Minibinder design against a bacterial PadR N-terminal domain-containing protein

Target, a transcription regulator of the PadR family: MIRDIFLGFIRVHLLYHASKEAIFGLDMIRELERHGYQLSPGTLYPILHKLESEGYLTSEKRVFSGKVRKYYRTSDSGNEALKMATIQVVELIREIGIN

Starting binder, 92 residues: HNKEKEVAEFAETIMKLIREAAKLKGDDFKKKMIEILREVLKAVDELGSAKYLFRLSDKVAEEAKKEDPEARRIAYFISHIIYVFAAYVDLQ

Folding the sequences together gives this model.
């Protein structure tokens, strides 16, 4: 149960960052580590691929320092999903805090 | 007057409650966790902006690194919740 909740937080975190700027997977590992998510590339990239397959992320290849890197941005449907997910989490926490 | 001072005060209060929760079990732990969530909701209402909520989330995550494993785990969980509230406020 707690692990499933953290996956949800990771997805929200990724979608939010990718909605503000293009993200590269290794940079996201460092950002998520700041928040206590100790993800390997072997764990993070499947999450990114699933978000892309769901239509919530789009990707493009860019050249950075002579290297080709895959960058992700949140799609229009991803922004809608992100907004709904934040609303649902907020409503749940408010219900719990009232009780 | 100063929202930065309020952020620091909320972070201090939240971390105090988290350290208390880390020492509790069963129903006492559950009650303390609800108390922490109520403090988060108070911070959302009083800080009122995504900017200061992101700063609060970052501050709690930063303080988590200084804690024993049990308190650190709770603090990261609470930091993530604050992050979601900040994102929610920003997306309104």
């Amino acid at each position: 149960m707690i692990r499933d909740i953290f996956l949800g937080f990771i997805r929200v975190h990724l979608l939010y960052h990718a909605s503000k700027e293009a993200i590269f997977g290794l940079d996201m590992i460092r950002e998520l580590e700041r928040h206590g998510y100790q993800l390997s590339p072997g764990t993070l990239y499947p999450i990114l691929h699933k978000l892309e397959s769901e239509g919530y992320l789009t990707s493009e290849k860019r050249v950075f320092s002579g290297k080709v890197r895959k960058y992700y941005r949140t799609s229009d449907s991803g922004n809608e999903a992100l907004k709904m997910a934040t609303i649902q989490v907020v409503e749940l926490i408010r219900e719990i805090g009232i009780n | 007057h100063n929202k930065e001072k309020e952020v620091a005060e909320f972070a201090e209060t939240i971390m105090k409650l988290i350290r208390e929760a880390a020492k509790l079990k069963g129903d006492d732990f559950k009650k303390k966790m609800i108390e922490i969530l109520r403090e988060v909701l108070k911070a959302v209402d009083e800080l009122g902006s995504a900017k200061y909520l992101f700063r609060l989330s970052d501050k709690v995550a930063e303080e988590a690194k200084k804690e024993d494993p049990e308190a650190r785990r709770i603090a990261y969980f609470i930091s993530h919740i604050i992050y979601v509230f900040a994102a929610y406020v920003d997306l309104q």

The site on the target is mostly helical. Phe6, Phe9, Thr86, Ile87, Val89, Val90 and Ile93 form a largely nonpolar surface, bordered by His13, Tyr16, Lys20, Arg34, His35 and the loop residues Gly36 and Tyr37. The binder lays helix 4 across this surface, with helices 2 and 3 reaching its edges.

All structures and binding effects described here are computed, and none has been measured. Each step makes substitutions in the current lead, initially the starting binder, and only an improvement is carried forward.

1. L41M+F85L+D90W. Binder Leu41 rests against target Arg94, and Phe85 against target Val90 and Ile93. Binder Asp90 touches and hydrogen-bonds to target Tyr16 and forms a salt bridge with target Lys20. In this variant, predicted recognition of the target is far poorer. No reliable complex emerges. Losing the polar bonds of Asp90 is a plausible cause, but the three substitutions cannot be separated.

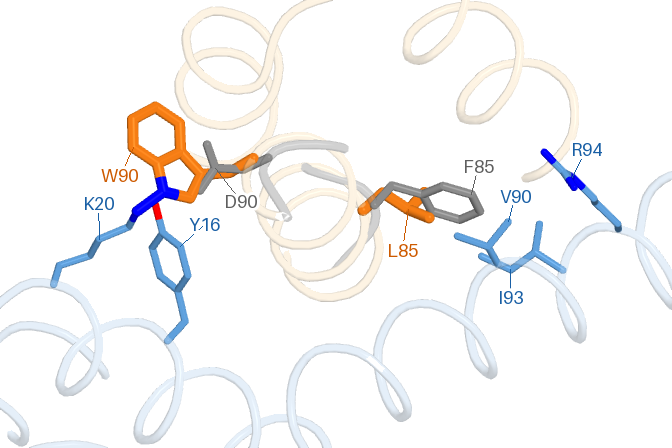
F85L and D90W near target Tyr16, Lys20, Val90 and Ile93, with old side chains gray, new ones orange and target residues blue. Only one of the repeated predictions is pictured each time, with dashes for its possible hydrogen bonds; some don't hold up in repeat predictions, and the text doesn't count them.

2. The binder is altered by Y88M, replacing a helix 4 tyrosine that lies over target Thr86, Ile87 and Val90. Its predicted grip is thereby loosened. Methionine reaches the same residues, so the difference probably lies in the fit: a flexible chain may cover this patch less well than a broad, rigid ring.

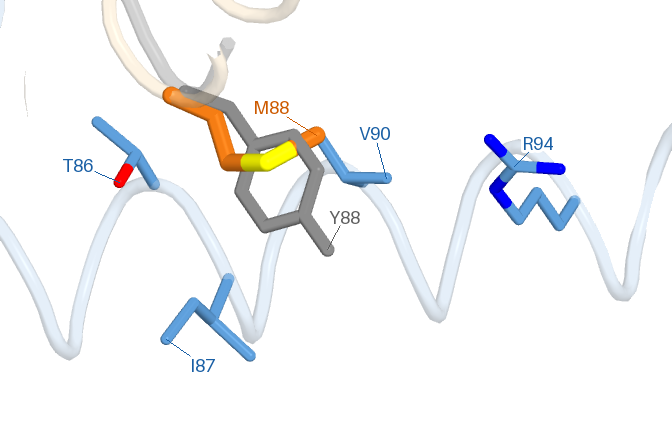
Y88M beside target Thr86, Ile87 and Val90.

3. Y88L puts a branched aliphatic side chain in place of the same ring over target Thr86, Ile87 and Val90. Of the two, the current lead is the better predicted binder. Leucine keeps those neighbours, while binder His80 loses touch with target Phe6. Together with step 2, this suggests that hydrophobicity alone is not enough at position 88.

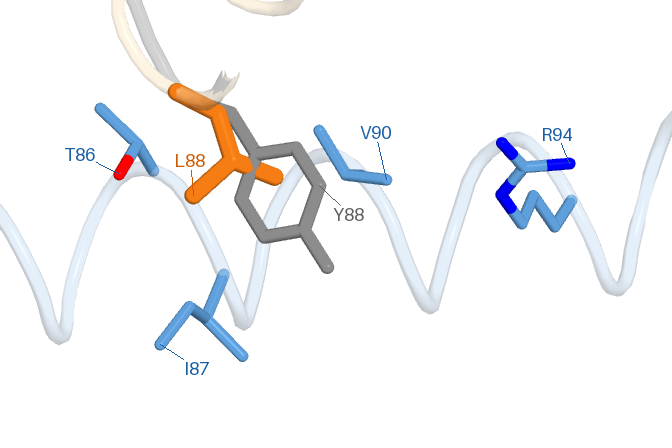
Y88L beside target Thr86, Ile87 and Val90.

4. D90L removes the helix 4 carboxylate that bonds to target Tyr16 and Lys20. The variant is predicted to be a much weaker binder than the current lead. Its placement on the target becomes uncertain. Leucine is similar in size to aspartate but can make neither a side-chain hydrogen bond nor a salt bridge, so these bonds likely help anchor the helix.

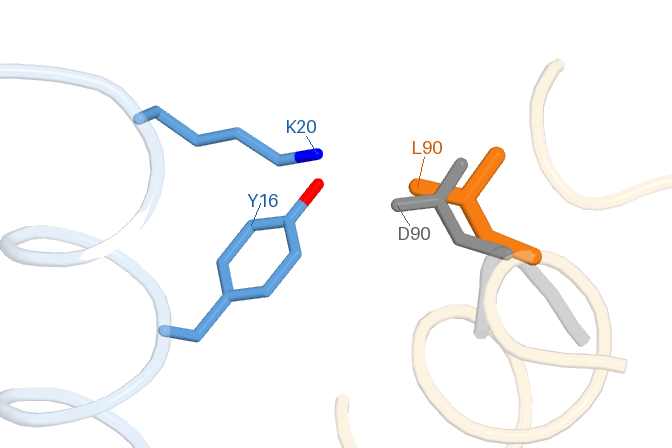
D90L with target Tyr16 and Lys20.

5. L41E+V84N+Y88R. Binder Leu41 touches target Arg94, Val84 sits among target Phe9, Thr86 and Val89, and Tyr88 covers target Thr86, Ile87 and Val90. Following these substitutions, the binder is expected to bind far less tightly. The model finds no dependable arrangement for the pair. Polar and charged groups are probably costly to bury against this nonpolar surface, though no single substitution can be blamed.

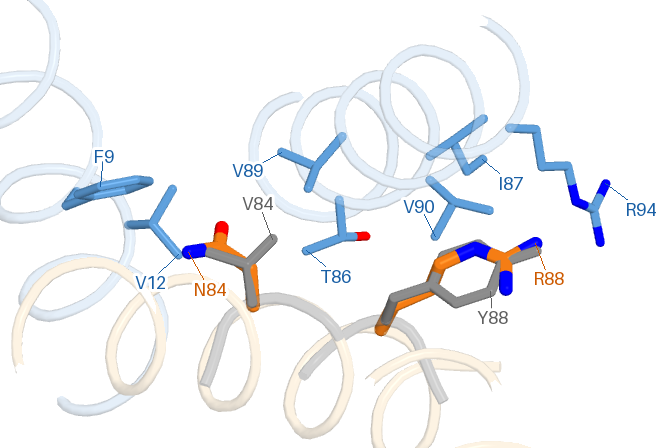
V84N and Y88R near target Phe9, Thr86, Ile87, Val89 and Val90.

6. Y83M replaces a helix 4 tyrosine that contacts target His13, Tyr16 and His35 and hydrogen-bonds to target His17. In this variant, predicted recognition is essentially intact. Methionine keeps only the contact with His13, which suggests that the ring and its hydroxyl add less than their contacts imply. With no gain, the lead retains Tyr83.

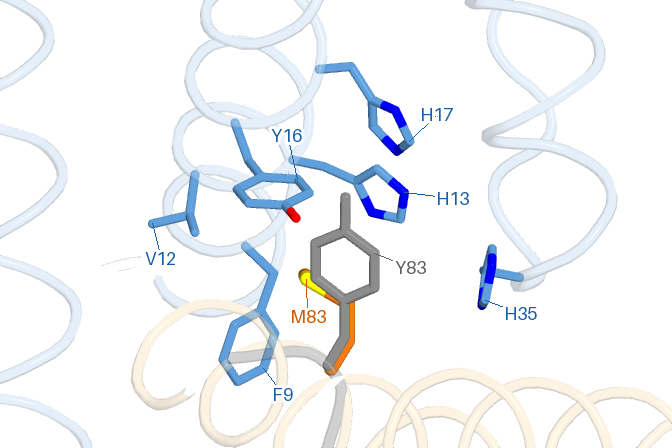
Y83M among target His13, Tyr16, His17 and His35.

7. The binder is altered by F54H, at a helix 3 phenylalanine that leans on target Tyr16. Its modelled hold on the target is thereby weakened. Histidine still meets Tyr16, but its smaller, more polar ring is probably a poorer partner for the tyrosine.

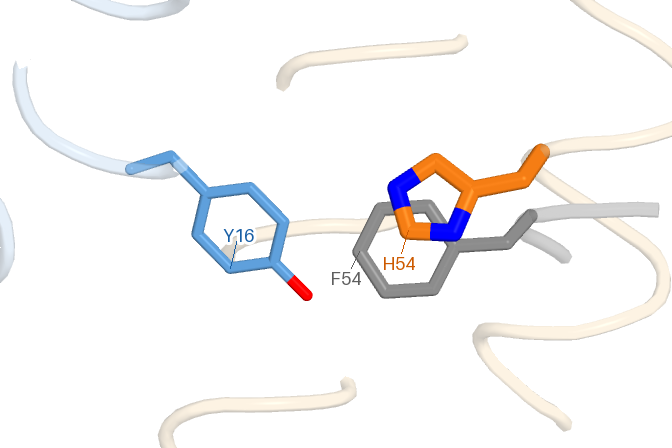
F54H next to target Tyr16.

8. A61Y enlarges a helix 3 alanine that only grazes target Arg34 and His35. Between the current lead and this variant, the prediction favors the lead. The variant has no well-defined position on the target. The gap beside Ala61 may be too narrow for an aromatic ring.

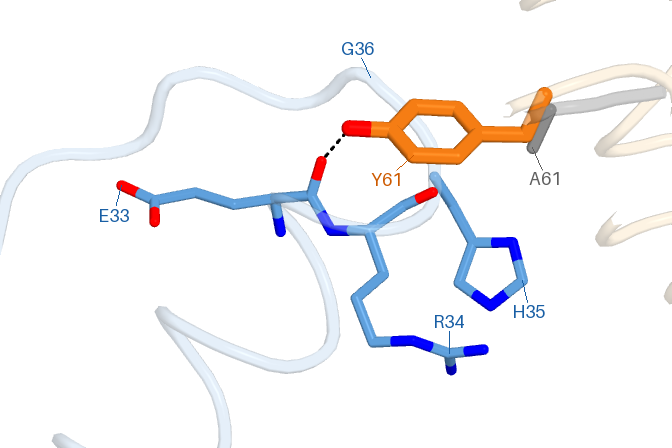
A61Y facing target Arg34 and His35.

9. I34L+F54I+V84Y. Binder Ile34, on helix 2, brushes target Ile96 and Gly97, Phe54 meets target Tyr16, and Val84 fits against target Phe9, Thr86 and Val89. This variant is a weaker predicted binder than the current lead. The complex cannot be modelled with confidence. Tyrosine may overfill the space at position 84, and position 54 again loses its phenyl ring, but neither effect is isolated.

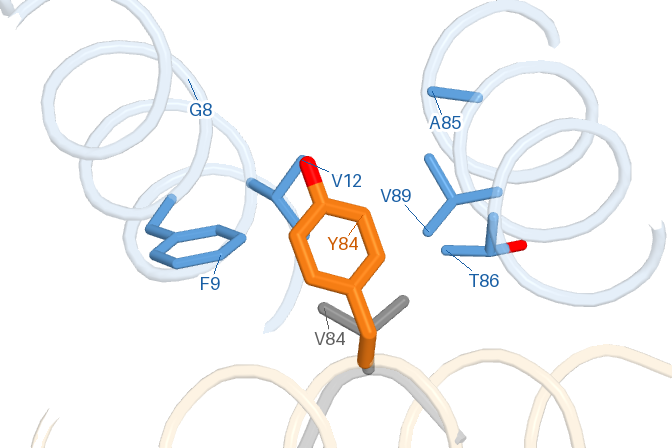
V84Y among target Phe9, Val12, Thr86 and Val89.

10. R38Q+L41H+Y76T. On binder helix 2, Arg38 hydrogen-bonds to the backbone of target Gly97 and Ile98, and Leu41 touches target Arg94. On helix 4, Tyr76 lies against target His35 and Gly36. Following these substitutions, the binder is expected to bind about as tightly as the current lead, which stays in place. Gln38 keeps the bond to Gly97, His41 still meets Arg94, and Thr76 touches only Gly36. These rim positions seem tolerant, although gains and losses could be cancelling.

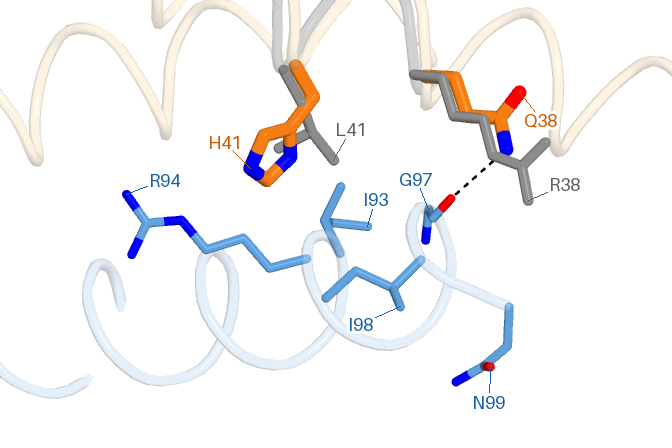
R38Q and L41H near target Arg94, Gly97 and Ile98.

11. L91E puts a charge at the end of helix 4, where the leucine contacts target Leu82. In this variant, computed recognition of the target is poorer. Glutamate forms a salt bridge with target Lys20 but gives up Leu82. An ion pair that is probably exposed to water appears not to repay the lost hydrophobic contact.

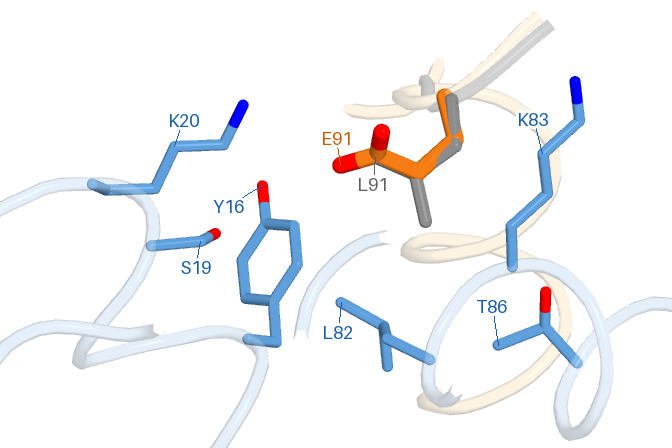
L91E near target Lys20 and Leu82.

12. The binder is altered by A87V, at a helix 4 alanine that touches target Tyr16. Its predicted grip is thereby tightened, and the variant becomes the current lead. Valine keeps Tyr16 and also reaches target Leu82 and Thr86, while binder Leu91 gains contact with target Lys83. The two added methyl groups likely fill a hollow that alanine leaves open.

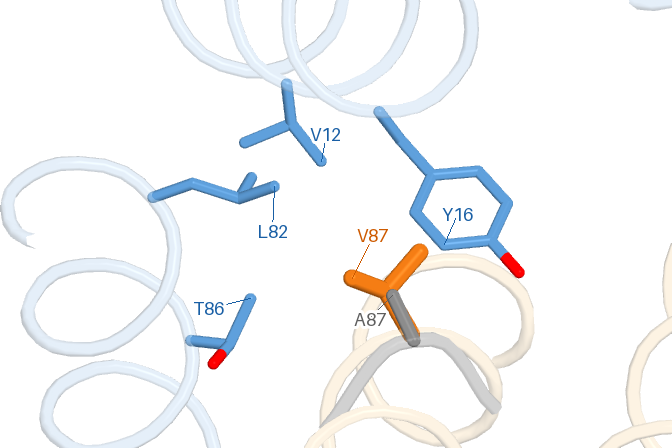
A87V among target Tyr16, Leu82 and Thr86.

13. H80D replaces a helix 4 histidine that touches target Phe6, Phe9, His35 and Tyr37 and hydrogen-bonds to Tyr37 and the His35 backbone. Of the two designs, the better predicted binder is the variant, which takes over as lead with Val87 and Asp80. Aspartate gives up Phe6 and His35, stays against Phe9 and Tyr37, and hydrogen-bonds to both target His13 and Tyr37. A compact carboxylate probably suits this pair of donors better than an imidazole does.

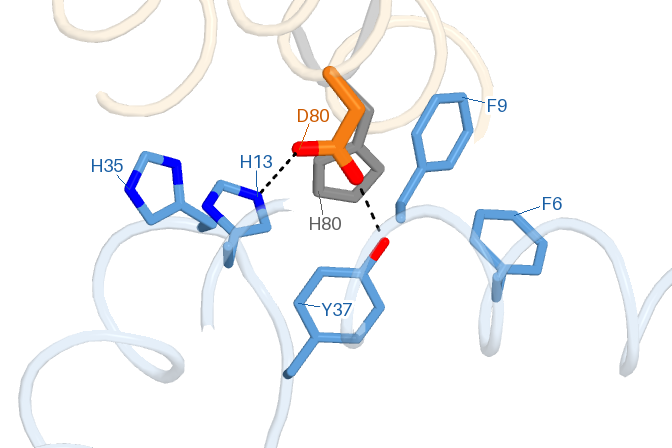
H80D among target Phe9, His13, His35 and Tyr37.

14. D58L+V84I+F85L. Binder Asp58, on helix 3, forms a salt bridge with target Arg34. Binder Val84 contacts target Phe9, Thr86 and Val89, and Phe85 contacts target Val90 and Ile93. The variant is predicted to be a weaker binder than the current lead. Leu58 lies against target Arg34 and His35 without the ion pair, while Ile84 and Leu85 keep the old partners. Binder Ile81 gains target Phe9, but binder Leu37 loses target Ile93 and binder Tyr83 loses target Val12. Either the missing salt bridge or a shift in packing could be responsible.

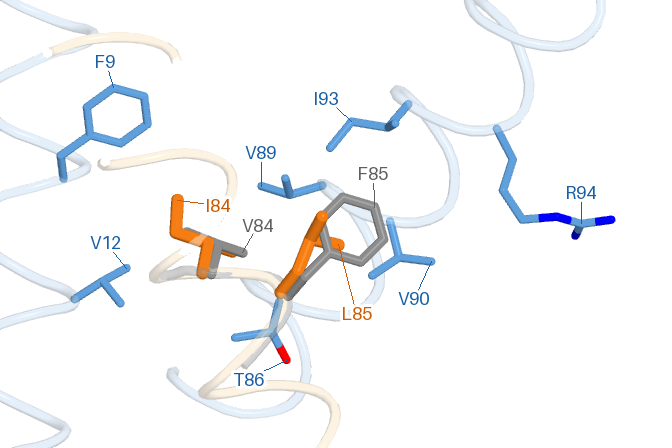
V84I and F85L against target Phe9, Thr86, Val89, Val90 and Ile93.

15. D90L is now made in the lead carrying Val87 and Asp80, where Asp90 still bonds to target Tyr16 and Lys20. Following this substitution, the binder is expected to bind less tightly. Leucine touches Tyr16 but makes neither polar bond. The penalty is milder than in step 4, perhaps because the improved interface holds the helix in place, yet both backgrounds favor aspartate.

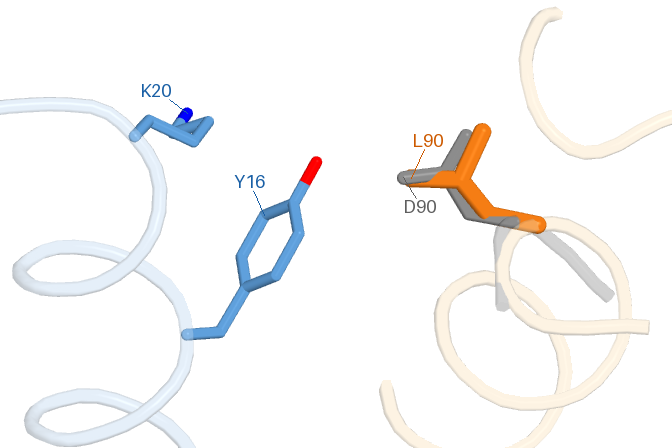
D90L beside target Tyr16 and Lys20.

16. R73M replaces a helix 4 arginine that has no lasting contact with the target. In this variant, predicted recognition is about the same, and the lead is unchanged. Methionine reaches target Phe6, but this added contact apparently contributes little by itself.

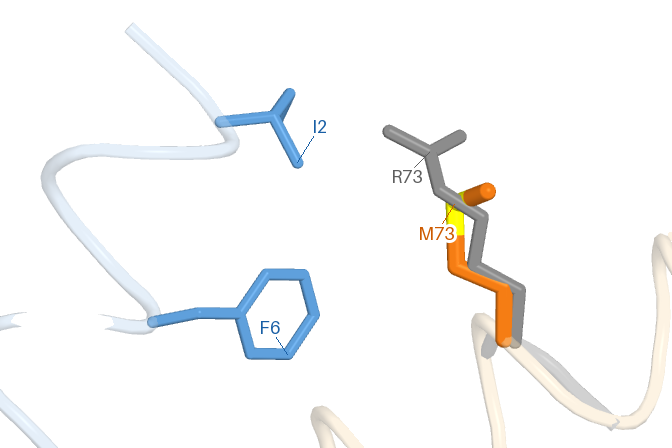
R73M near target Ile2 and Phe6.

17. The binder is altered by K59R+R73L+Y76I. Neither Lys59, on helix 3, nor Arg73 engages the target steadily, while Tyr76 lies against target His35 and Gly36. The predicted grip is thereby tightened, and this variant becomes the lead. Leu73 meets target Phe6, Ile76 contacts target Phe6, Gly36 and Tyr37, and Arg59 still has no steady partner. Binder Arg38 gains a hydrogen bond to the backbone of target Asn99, and binder Ala61 settles against target His35. Joint nonpolar cover of Phe6 is a likely explanation, although none of the three substitutions is tested alone.

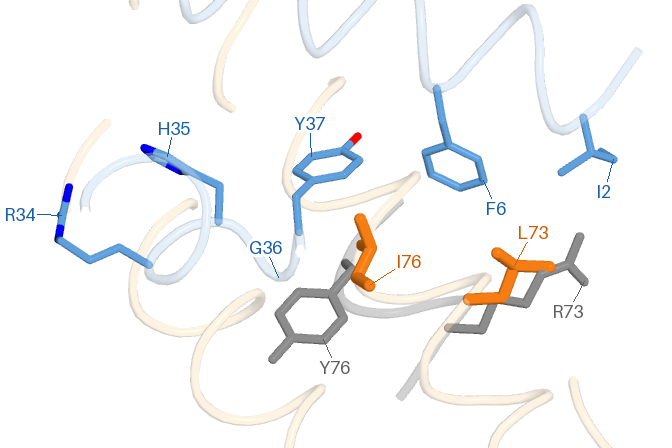
R73L and Y76I near target Phe6, Gly36 and Tyr37.

The best design overall carries K59R+R73L+Y76I+H80D+A87V. It is predicted to bind far better than the starting binder, and its interface is modelled with confidence.

Final binder: HNKEKEVAEFAETIMKLIREAAKLKGDDFKKKMIEILREVLKAVDELGSAKYLFRLSDRVAEEAKKEDPEARLIAIFISDIIYVFAVYVDLQ

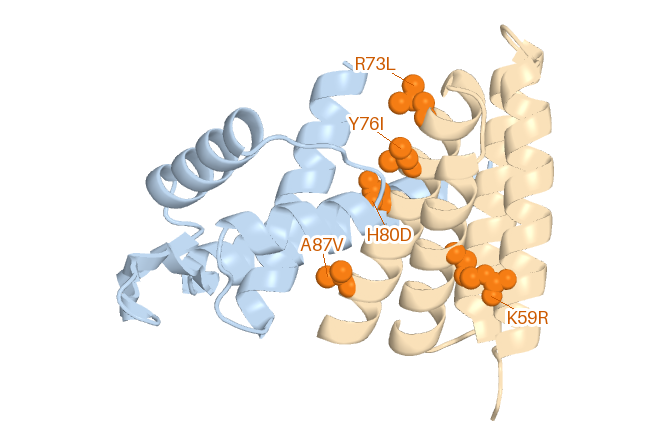
The whole final complex, with the target pale blue, the binder pale orange and side chains that differ from the start shown as orange spheres.

The predictions favor a binder whose helix 4 covers the target's nonpolar surface with closely fitted side chains. The best supported choices are valine rather than alanine at binder position 87, between target Tyr16, Leu82 and Thr86, and tyrosine at 88, over target Thr86, Ile87 and Val90. Leucine at 91 against target Leu82 and phenylalanine at 54 against target Tyr16 are also preferred. Binder Val84 and Phe85 appear worth keeping, and Leu73 and Ile76 appear useful around target Phe6, but this evidence comes from combined substitutions. Binder Leu37, Phe77 and Ile81 complete the modelled nonpolar face and remain untested.

Acidic side chains are favored where the target offers well-placed partners: binder Asp80 with target His13 and Tyr37, and binder Asp90 with target Tyr16. The Asp90 salt bridge to target Lys20 seen in earlier leads is absent from the final model. Binder Asp58 pairs with target Arg34, though its own contribution is not isolated. Binder positions 38, 41 and 83 seem more forgiving.

The predictions argue against a bulky ring at binder position 61, an aliphatic replacement for Tyr88, a hydrophobic replacement for Asp90, and trading the nonpolar contact of Leu91 for a salt bridge. Polar groups at 84 and 88 also look risky. Throughout, how well a side chain's shape and chemistry suit its neighbours seems to matter more than how many of them it touches.